The target is a response regulator from Candidatus Azambacteria.

Target sequence: MDKKTILIIEDEQYHRQVLEKILVQNNFFAVSAPDGYEGLKKIFELKPDLIILDILLPGLSGFAVLEKLRAAEETKKLKVVILSNLGDDYDVKKGMALGIEYYFVKANWTPQQIVDKIKEILK

Starting minibinder: NPLEAKLQAAYVETKKALRIVMERVDADGGKNPKDAARYARLLAKIKALLKALPIVRAEIERERRRRQ

Structure prediction before any mutation:
Amino acid sequence: MDKKTILIIEDEQYHRQVLEKILVQNNFFAVSAPDGYEGLKKIFELKPDLIILDILLPGLSGFAVLEKLRAAEETKKLKVVILSNLGDDYDVKKGMALGIEYYFVKANWTPQQIVDKIKEILK
Amino acid sequence: NPLEAKLQAAYVETKKALRIVMERVDADGGKNPKDAARYARLLAKIKALLKALPIVRAEIERERRRRQ
Repeated sequence: MDKKTILIIEDEQYHRQVLEKILVQNNFFAVSAPDGYEGLKKIFELKPDLIILDILLPGLSGFAVLEKLRAAEETKKLKVVILSNLGDDYDVKKGMALGIEYYFVKANWTPQQIVDKIKEILK
Repeated sequence: NPLEAKLQAAYVETKKALRIVMERVDADGGKNPKDAARYARLLAKIKALLKALPIVRAEIERERRRRQ
């Protein structure tokens, strides 16, 4: 069984470290990027099995990252979950229209719960 | 509660402004330095408001439970 690669795009170092640690503990390869530009570069380089994407990113927003990957043939089918403190109907609808697997509002989910849902998505 | 109402109003206002500037910055790849700076300030502000609101709301709920 091949380990799956998860890319985390999140600007806050503590949040990246927590997610990386729990993903590794759950038998994933975890890679992270601190902004949308580095995130895009890693998406095209790695073609990860799933992307955990924050919306509130410096520089390029998470929605713009998602739009760009959906526009390119080699990345348009990549699996994306959004993990963000933004969670009104507008944000969720925008993410769903761009074909995300799931929208996590950070306040509602523990890190282990997020990983458990990701395992479900990657079955 | 007056503080919660102020923070909520600030959140709504900041989010409206953030959405407008986010679309500009995303469209031009961050090349307009005035828009990029405004985006950075609004991003920091919305993140601070998203952190503060749950704390204030939890305190209001604690206070209500102490009274009844």

All structures and binding effects described here are computed predictions, not measurements.

## Candidate 1: Met22

Mutating the binder's methionine 22 to lysine seems to diminish predicted affinity sharply. Met22, on helix 1, rests against the target's Ser61, and with lysine there is no reliable model of the complex. A charge may be hard to accommodate here. The starting design remains the parent.

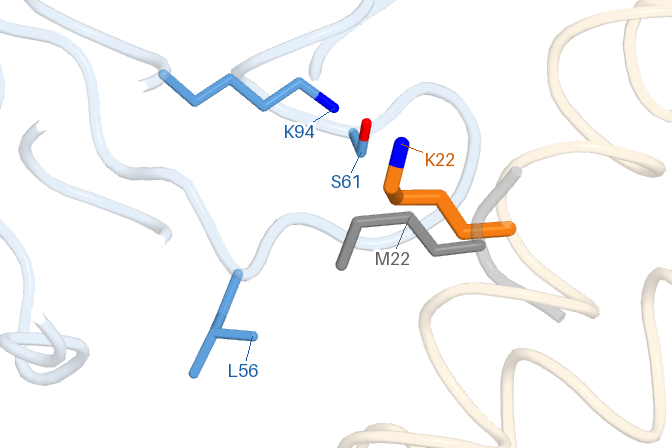
Methionine 22 to lysine, with the old side chain gray, the new one orange, and target Leu56, Ser61 and Lys94 blue. These views use one predicted model apiece and draw its polar contacts as dashes; a bond that most other predictions lack is treated as absent in the text.

## Candidate 2: Lys15 and Leu18

Helix 1 takes two mutations, lysine 15 to arginine and leucine 18 to phenylalanine. Against the parent, this candidate wins on predicted affinity. Phe18 packs against target Leu56, which leucine only grazed. Arg15 keeps lysine's packing and salt bridge with target Asp88 but loses Leu86 and Asp91. Better hydrophobic coverage is a plausible cause, though the pair shares the credit. Both mutations carry forward.

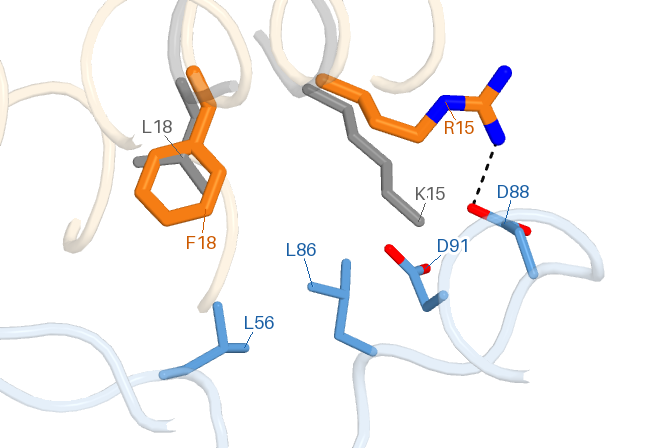
Lysine 15 to arginine and leucine 18 to phenylalanine, with target Leu56, Leu86, Asp88 and Asp91.

## Candidate 3: Arg15 and Glu23

After mutation of arginine 15 to tyrosine and glutamate 23 to leucine, modelled binding is worse than the parent's. Tyr15 lies against target Leu86 and cannot replace the salt bridge to Asp88, which binder Arg19 also loses. Leu23 trades a hydrogen bond to target Tyr90 for a glancing contact with Lys94. The lost polar pairings probably matter, and neither mutation is kept.

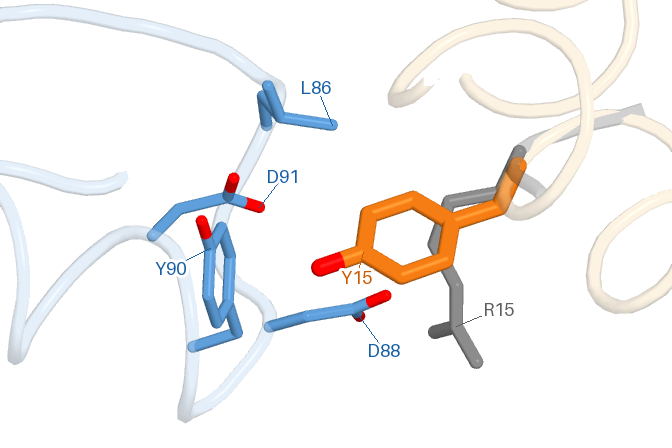
Arginine 15 to tyrosine, with target Leu86, Asp88, Tyr90 and Asp91.

## Candidate 4: Leu43

With leucine 43 mutated to isoleucine on helix 2, the binder is predicted to grip less tightly. Both isomers contact target Leu56. Elsewhere, salt bridges rearrange and binder Lys47 loses its hydrogen bond to that leucine's backbone. Isoleucine branches nearer the main chain and may seat the helix differently. Leucine stays.

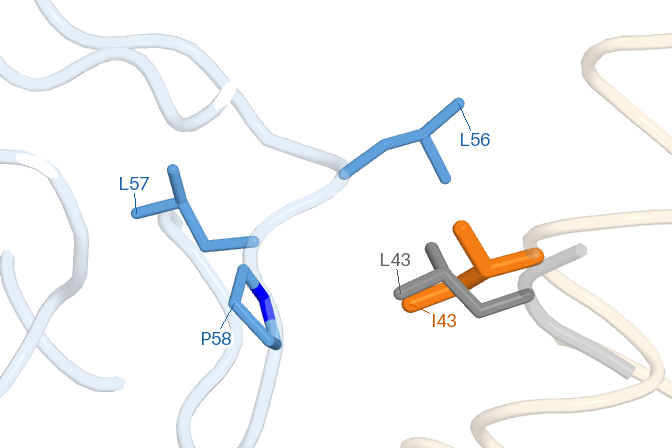
Leucine 43 to isoleucine, beside target Leu56, Leu57 and Pro58.

## Candidate 5: Tyr39

Mutating tyrosine 39 to leucine seems to diminish computed affinity greatly. From helix 2, the tyrosine hydrogen-bonds to the backbone of target Leu57 and lies over Pro58 and Gly59. Leucine offers neither a hydroxyl nor a flat ring, which may be why no dependable binding mode emerges. The parent is unchanged.

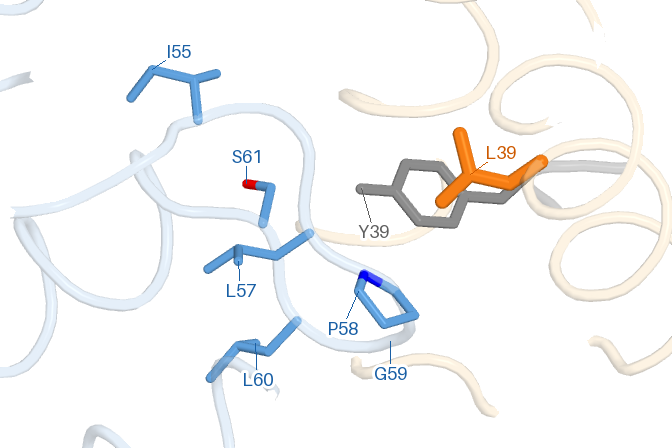
Tyrosine 39 to leucine, against target Leu57, Pro58 and Gly59.

## Candidate 6: Pro54

Against the parent, the proline 54 to threonine candidate wins on predicted affinity. Proline has no lasting target contact and threonine only brushes target Ala107, but binder Ile46 regains packing against target Leu56 that lapsed in candidate 2. Proline lacks the amide hydrogen a helix needs, so the benefit may come from a more regular helix 2. Thr54 joins the parent.

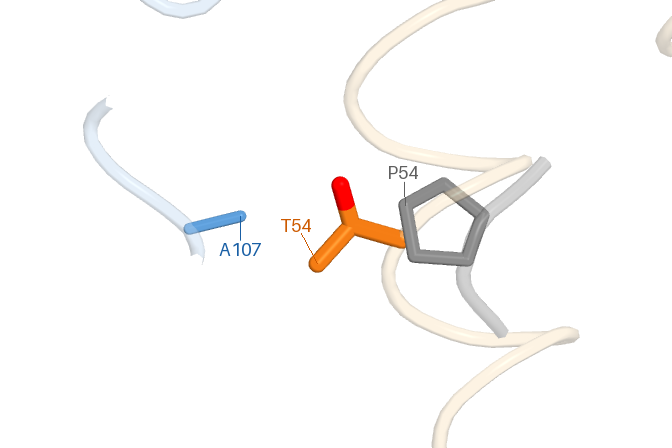
Proline 54 to threonine, near target Ala107.

## Candidate 7: Glu23 and Leu43

After mutation of glutamate 23 to aspartate and leucine 43 to asparagine, binding is expected to be worse than the parent's. Asp23 preserves the salt bridge that Glu23 now makes with target Lys94. Asn43 still touches target Leu56 and adds a hydrogen bond to the Leu57 backbone, but loses Pro58. That bond may not repay the cost of burying an amide, although the two effects cannot be separated. Both are dropped.

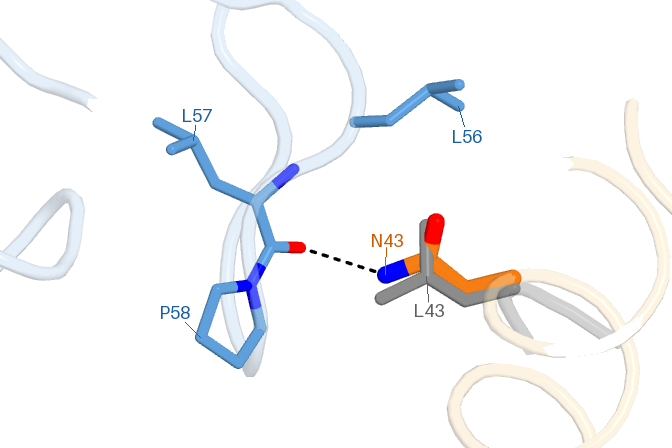
Leucine 43 to asparagine, beside target Leu56, Leu57 and Pro58.

## Candidate 8: Val56

With its valine 56 mutated to threonine, the binder is predicted to grip about as tightly as the parent. Neither side chain at this helix 2 position engages the target consistently, so the similarly shaped replacement probably has little to disturb. Valine is retained.

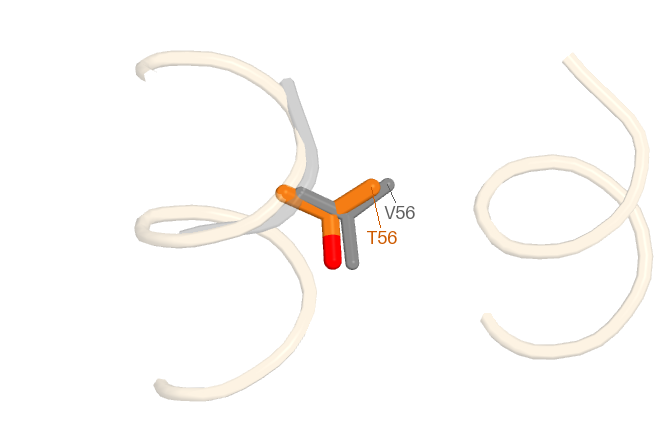
Binder valine 56 to threonine, with no target residue near enough to draw.

## Candidate 9: Arg15 and Met22

Together, arginine 15 to tryptophan and methionine 22 to arginine seem to diminish modelled affinity. Trp15 hydrogen-bonds to target Asp88 and Asp91 and leans on Tyr90, while Arg22 contacts target Ser61 and Phe63 and pairs with Asp91. Binder Arg19, however, loses its salt bridges to both aspartates. The new contacts may merely displace old ones while putting a charge where methionine fits better. The parent stands.

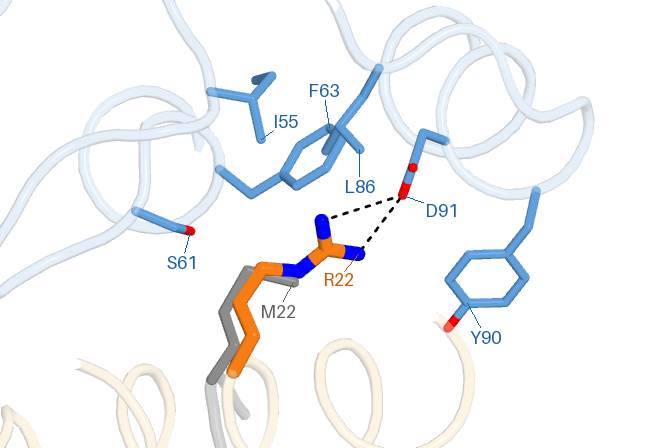
Methionine 22 to arginine, among target Ser61, Phe63, Tyr90 and Asp91.

## Candidate 10: Phe18

Against the parent, the phenylalanine 18 to valine candidate loses on predicted affinity. The ring sits on target Leu56, which valine, like the original leucine, hardly reaches. This suggests that the position needs a large hydrophobic side chain to span the gap. Phe18 stays.

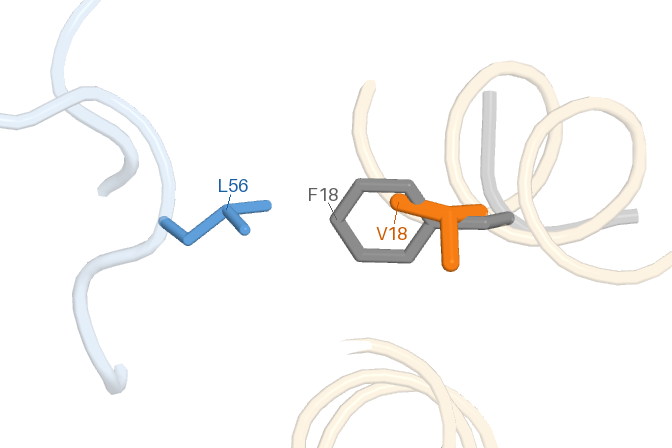
Phenylalanine 18 to valine, opposite target Leu56.

## Candidate 11: Tyr39

Computed binding after mutation of tyrosine 39 to methionine is far worse than the parent's. Tyrosine holds the target loop from Leu57 to Gly59, whereas this candidate cannot be placed with confidence. A flexible hydrophobic chain apparently cannot replace the ring and hydroxyl, so tyrosine remains.

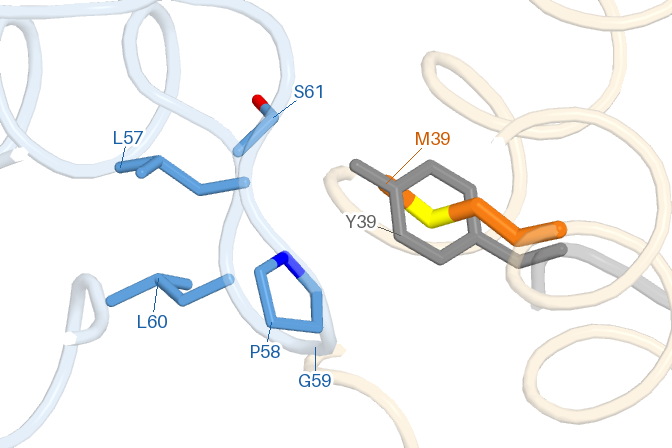
Tyrosine 39 to methionine, against target Leu57, Pro58 and Gly59.

## Candidate 12: Arg19

With arginine 19 mutated to alanine on helix 1, the binder is expected to grip less tightly. Arginine forms salt bridges with target Asp88 and Asp91 and lies against Tyr90, and alanine reaches none of them. Binder Arg15 picks up Asp91, apparently without making up the loss. The mutation is set aside.

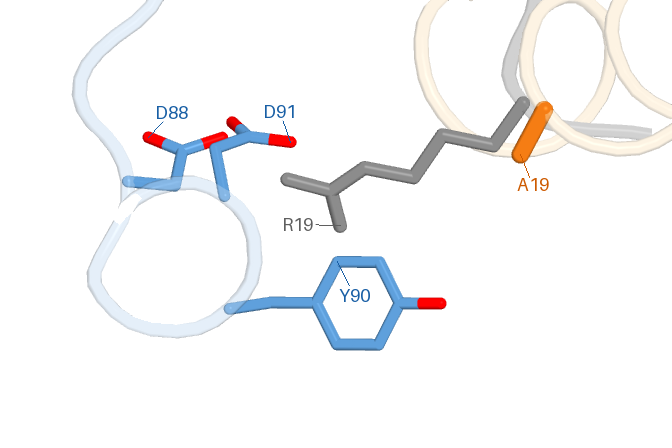
Arginine 19 to alanine, facing target Asp88, Tyr90 and Asp91.

## Candidate 13: Pro2

Mutating proline 2 to alanine seems to leave predicted affinity essentially intact. Neither residue makes sustained contact with the target. Unlike the former Pro54, this proline sits at the start of a helix, where it is usually well tolerated. The parent keeps it.

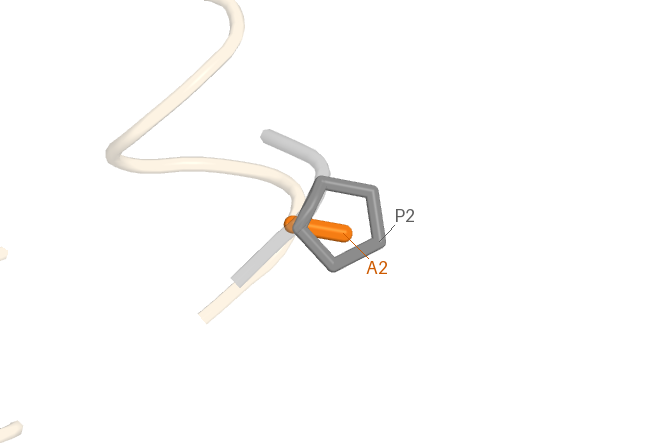
Proline 2 to alanine, with no target residue close enough to show.

## Candidate 14: Arg19

Against the parent, the arginine 19 to glutamate candidate loses on computed affinity. Glu19 only skims target Tyr90 and forfeits the salt bridges to Asp88 and Asp91. Lost packing and repulsion from those aspartates could both contribute. It is not adopted.

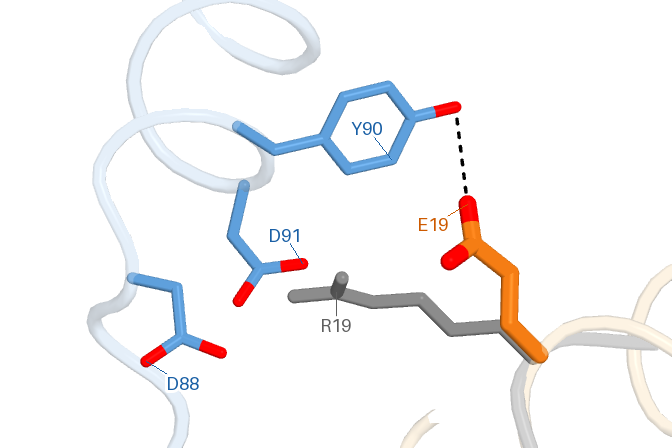
Arginine 19 to glutamate, facing target Asp88, Tyr90 and Asp91.

## Candidate 15: Arg19

Predicted binding after mutation of arginine 19 to methionine is better than the parent's. Met19 gives up both salt bridges but stays packed against target Tyr90, while binder Arg15 pairs with both Asp88 and Asp91. Arg15 also gains Asp91 in the alanine and glutamate candidates, so methionine's advantage is more likely its long, nonpolar surface against the tyrosine. Met19 carries forward.

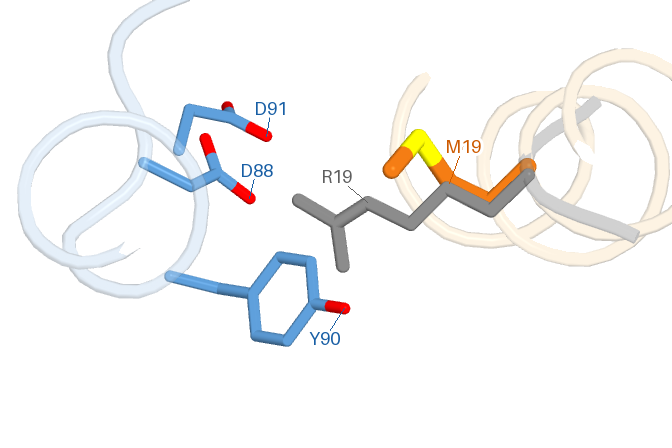
Arginine 19 to methionine, facing target Asp88, Tyr90 and Asp91.

## Candidate 16: Tyr39

With tyrosine 39 mutated to methionine in the new parent, the binder is predicted to grip far less tightly. Tyrosine's contacts with target Leu57, Pro58 and Gly59 again give way to an uncertain placement. Met19 does not appear to make them dispensable, and the mutation is discarded.

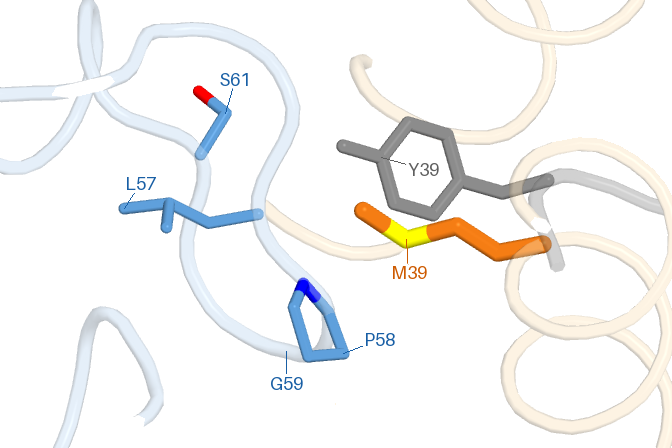
Tyrosine 39 to methionine, beside target Leu57, Pro58, Gly59 and Ser61.

## Candidate 17: Asp26 and Tyr39

Combining aspartate 26 to lysine with tyrosine 39 to phenylalanine seems to diminish predicted affinity severely. No trustworthy complex emerges. In the parent, Asp26 on helix 1 hydrogen-bonds to the backbone and side chain of target Ser61 and touches Ala64. Lysine's side chain cannot accept such bonds, and phenylalanine lacks the hydroxyl for target Leu57. Either loss could be responsible, and neither mutation is kept.

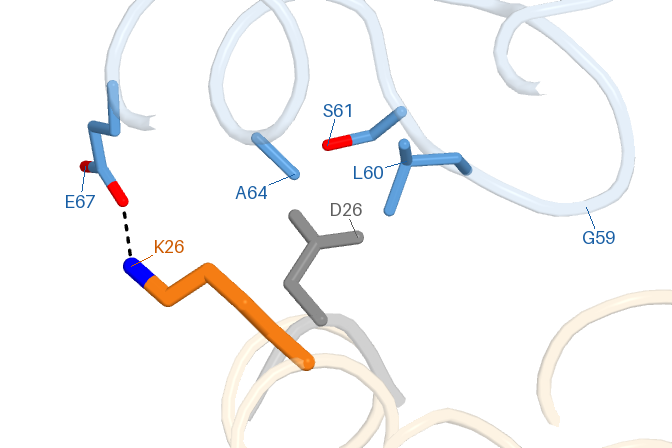
Aspartate 26 to lysine, near target Ser61, Ala64 and Glu67.

## The final design

The best design is candidate 15, predicted to bind far better than the start, with a confidently modelled interface. It carries lysine 15 to arginine, leucine 18 to phenylalanine, arginine 19 to methionine and proline 54 to threonine.

Final sequence: NPLEAKLQAAYVETRKAFMIVMERVDADGGKNPKDAARYARLLAKIKALLKALTIVRAEIERERRRRQ

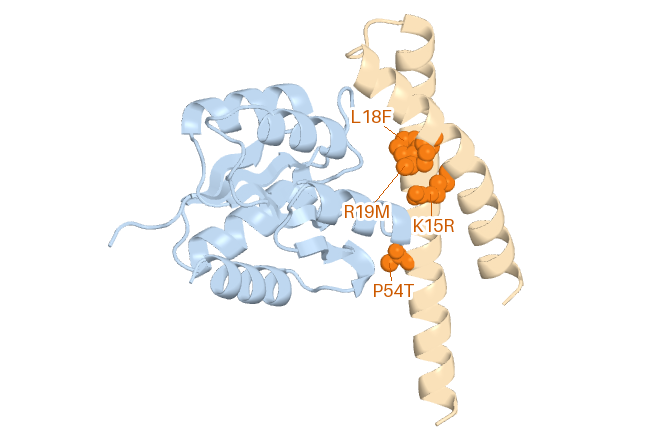
The final complex, with the target pale blue, the binder pale orange and the mutated side chains as orange spheres.

## What this target wants

The predictions favor hydrophobic cover for target Leu56, supplied by binder Phe18, Leu43 and Ile46, with Lys47 alongside pairing with target Asp11 and Glu12. Further along that target loop, they favor binder Tyr39 to bond with the backbone and cover Pro58 and Gly59, and binder Met22 against Ser61 and Phe63. Binder Asp26 probably matters as an acceptor for Ser61, though it is never mutated alone.

At the target's acidic patch, the preferred arrangement is a positive binder Arg15 for Asp88 and Asp91, with a long, nonpolar Met19 against Tyr90. Helix 2 fares better with threonine than proline at position 54.

The predictions argue most strongly against replacing binder Tyr39 or putting lysine at 22. They also disfavor a small side chain at 18, alanine or glutamate at 19, and even isoleucine at 43. Extra polar contacts do not by themselves improve predicted binding, and the mild mutations at binder positions 2 and 56, away from the interface, make little difference.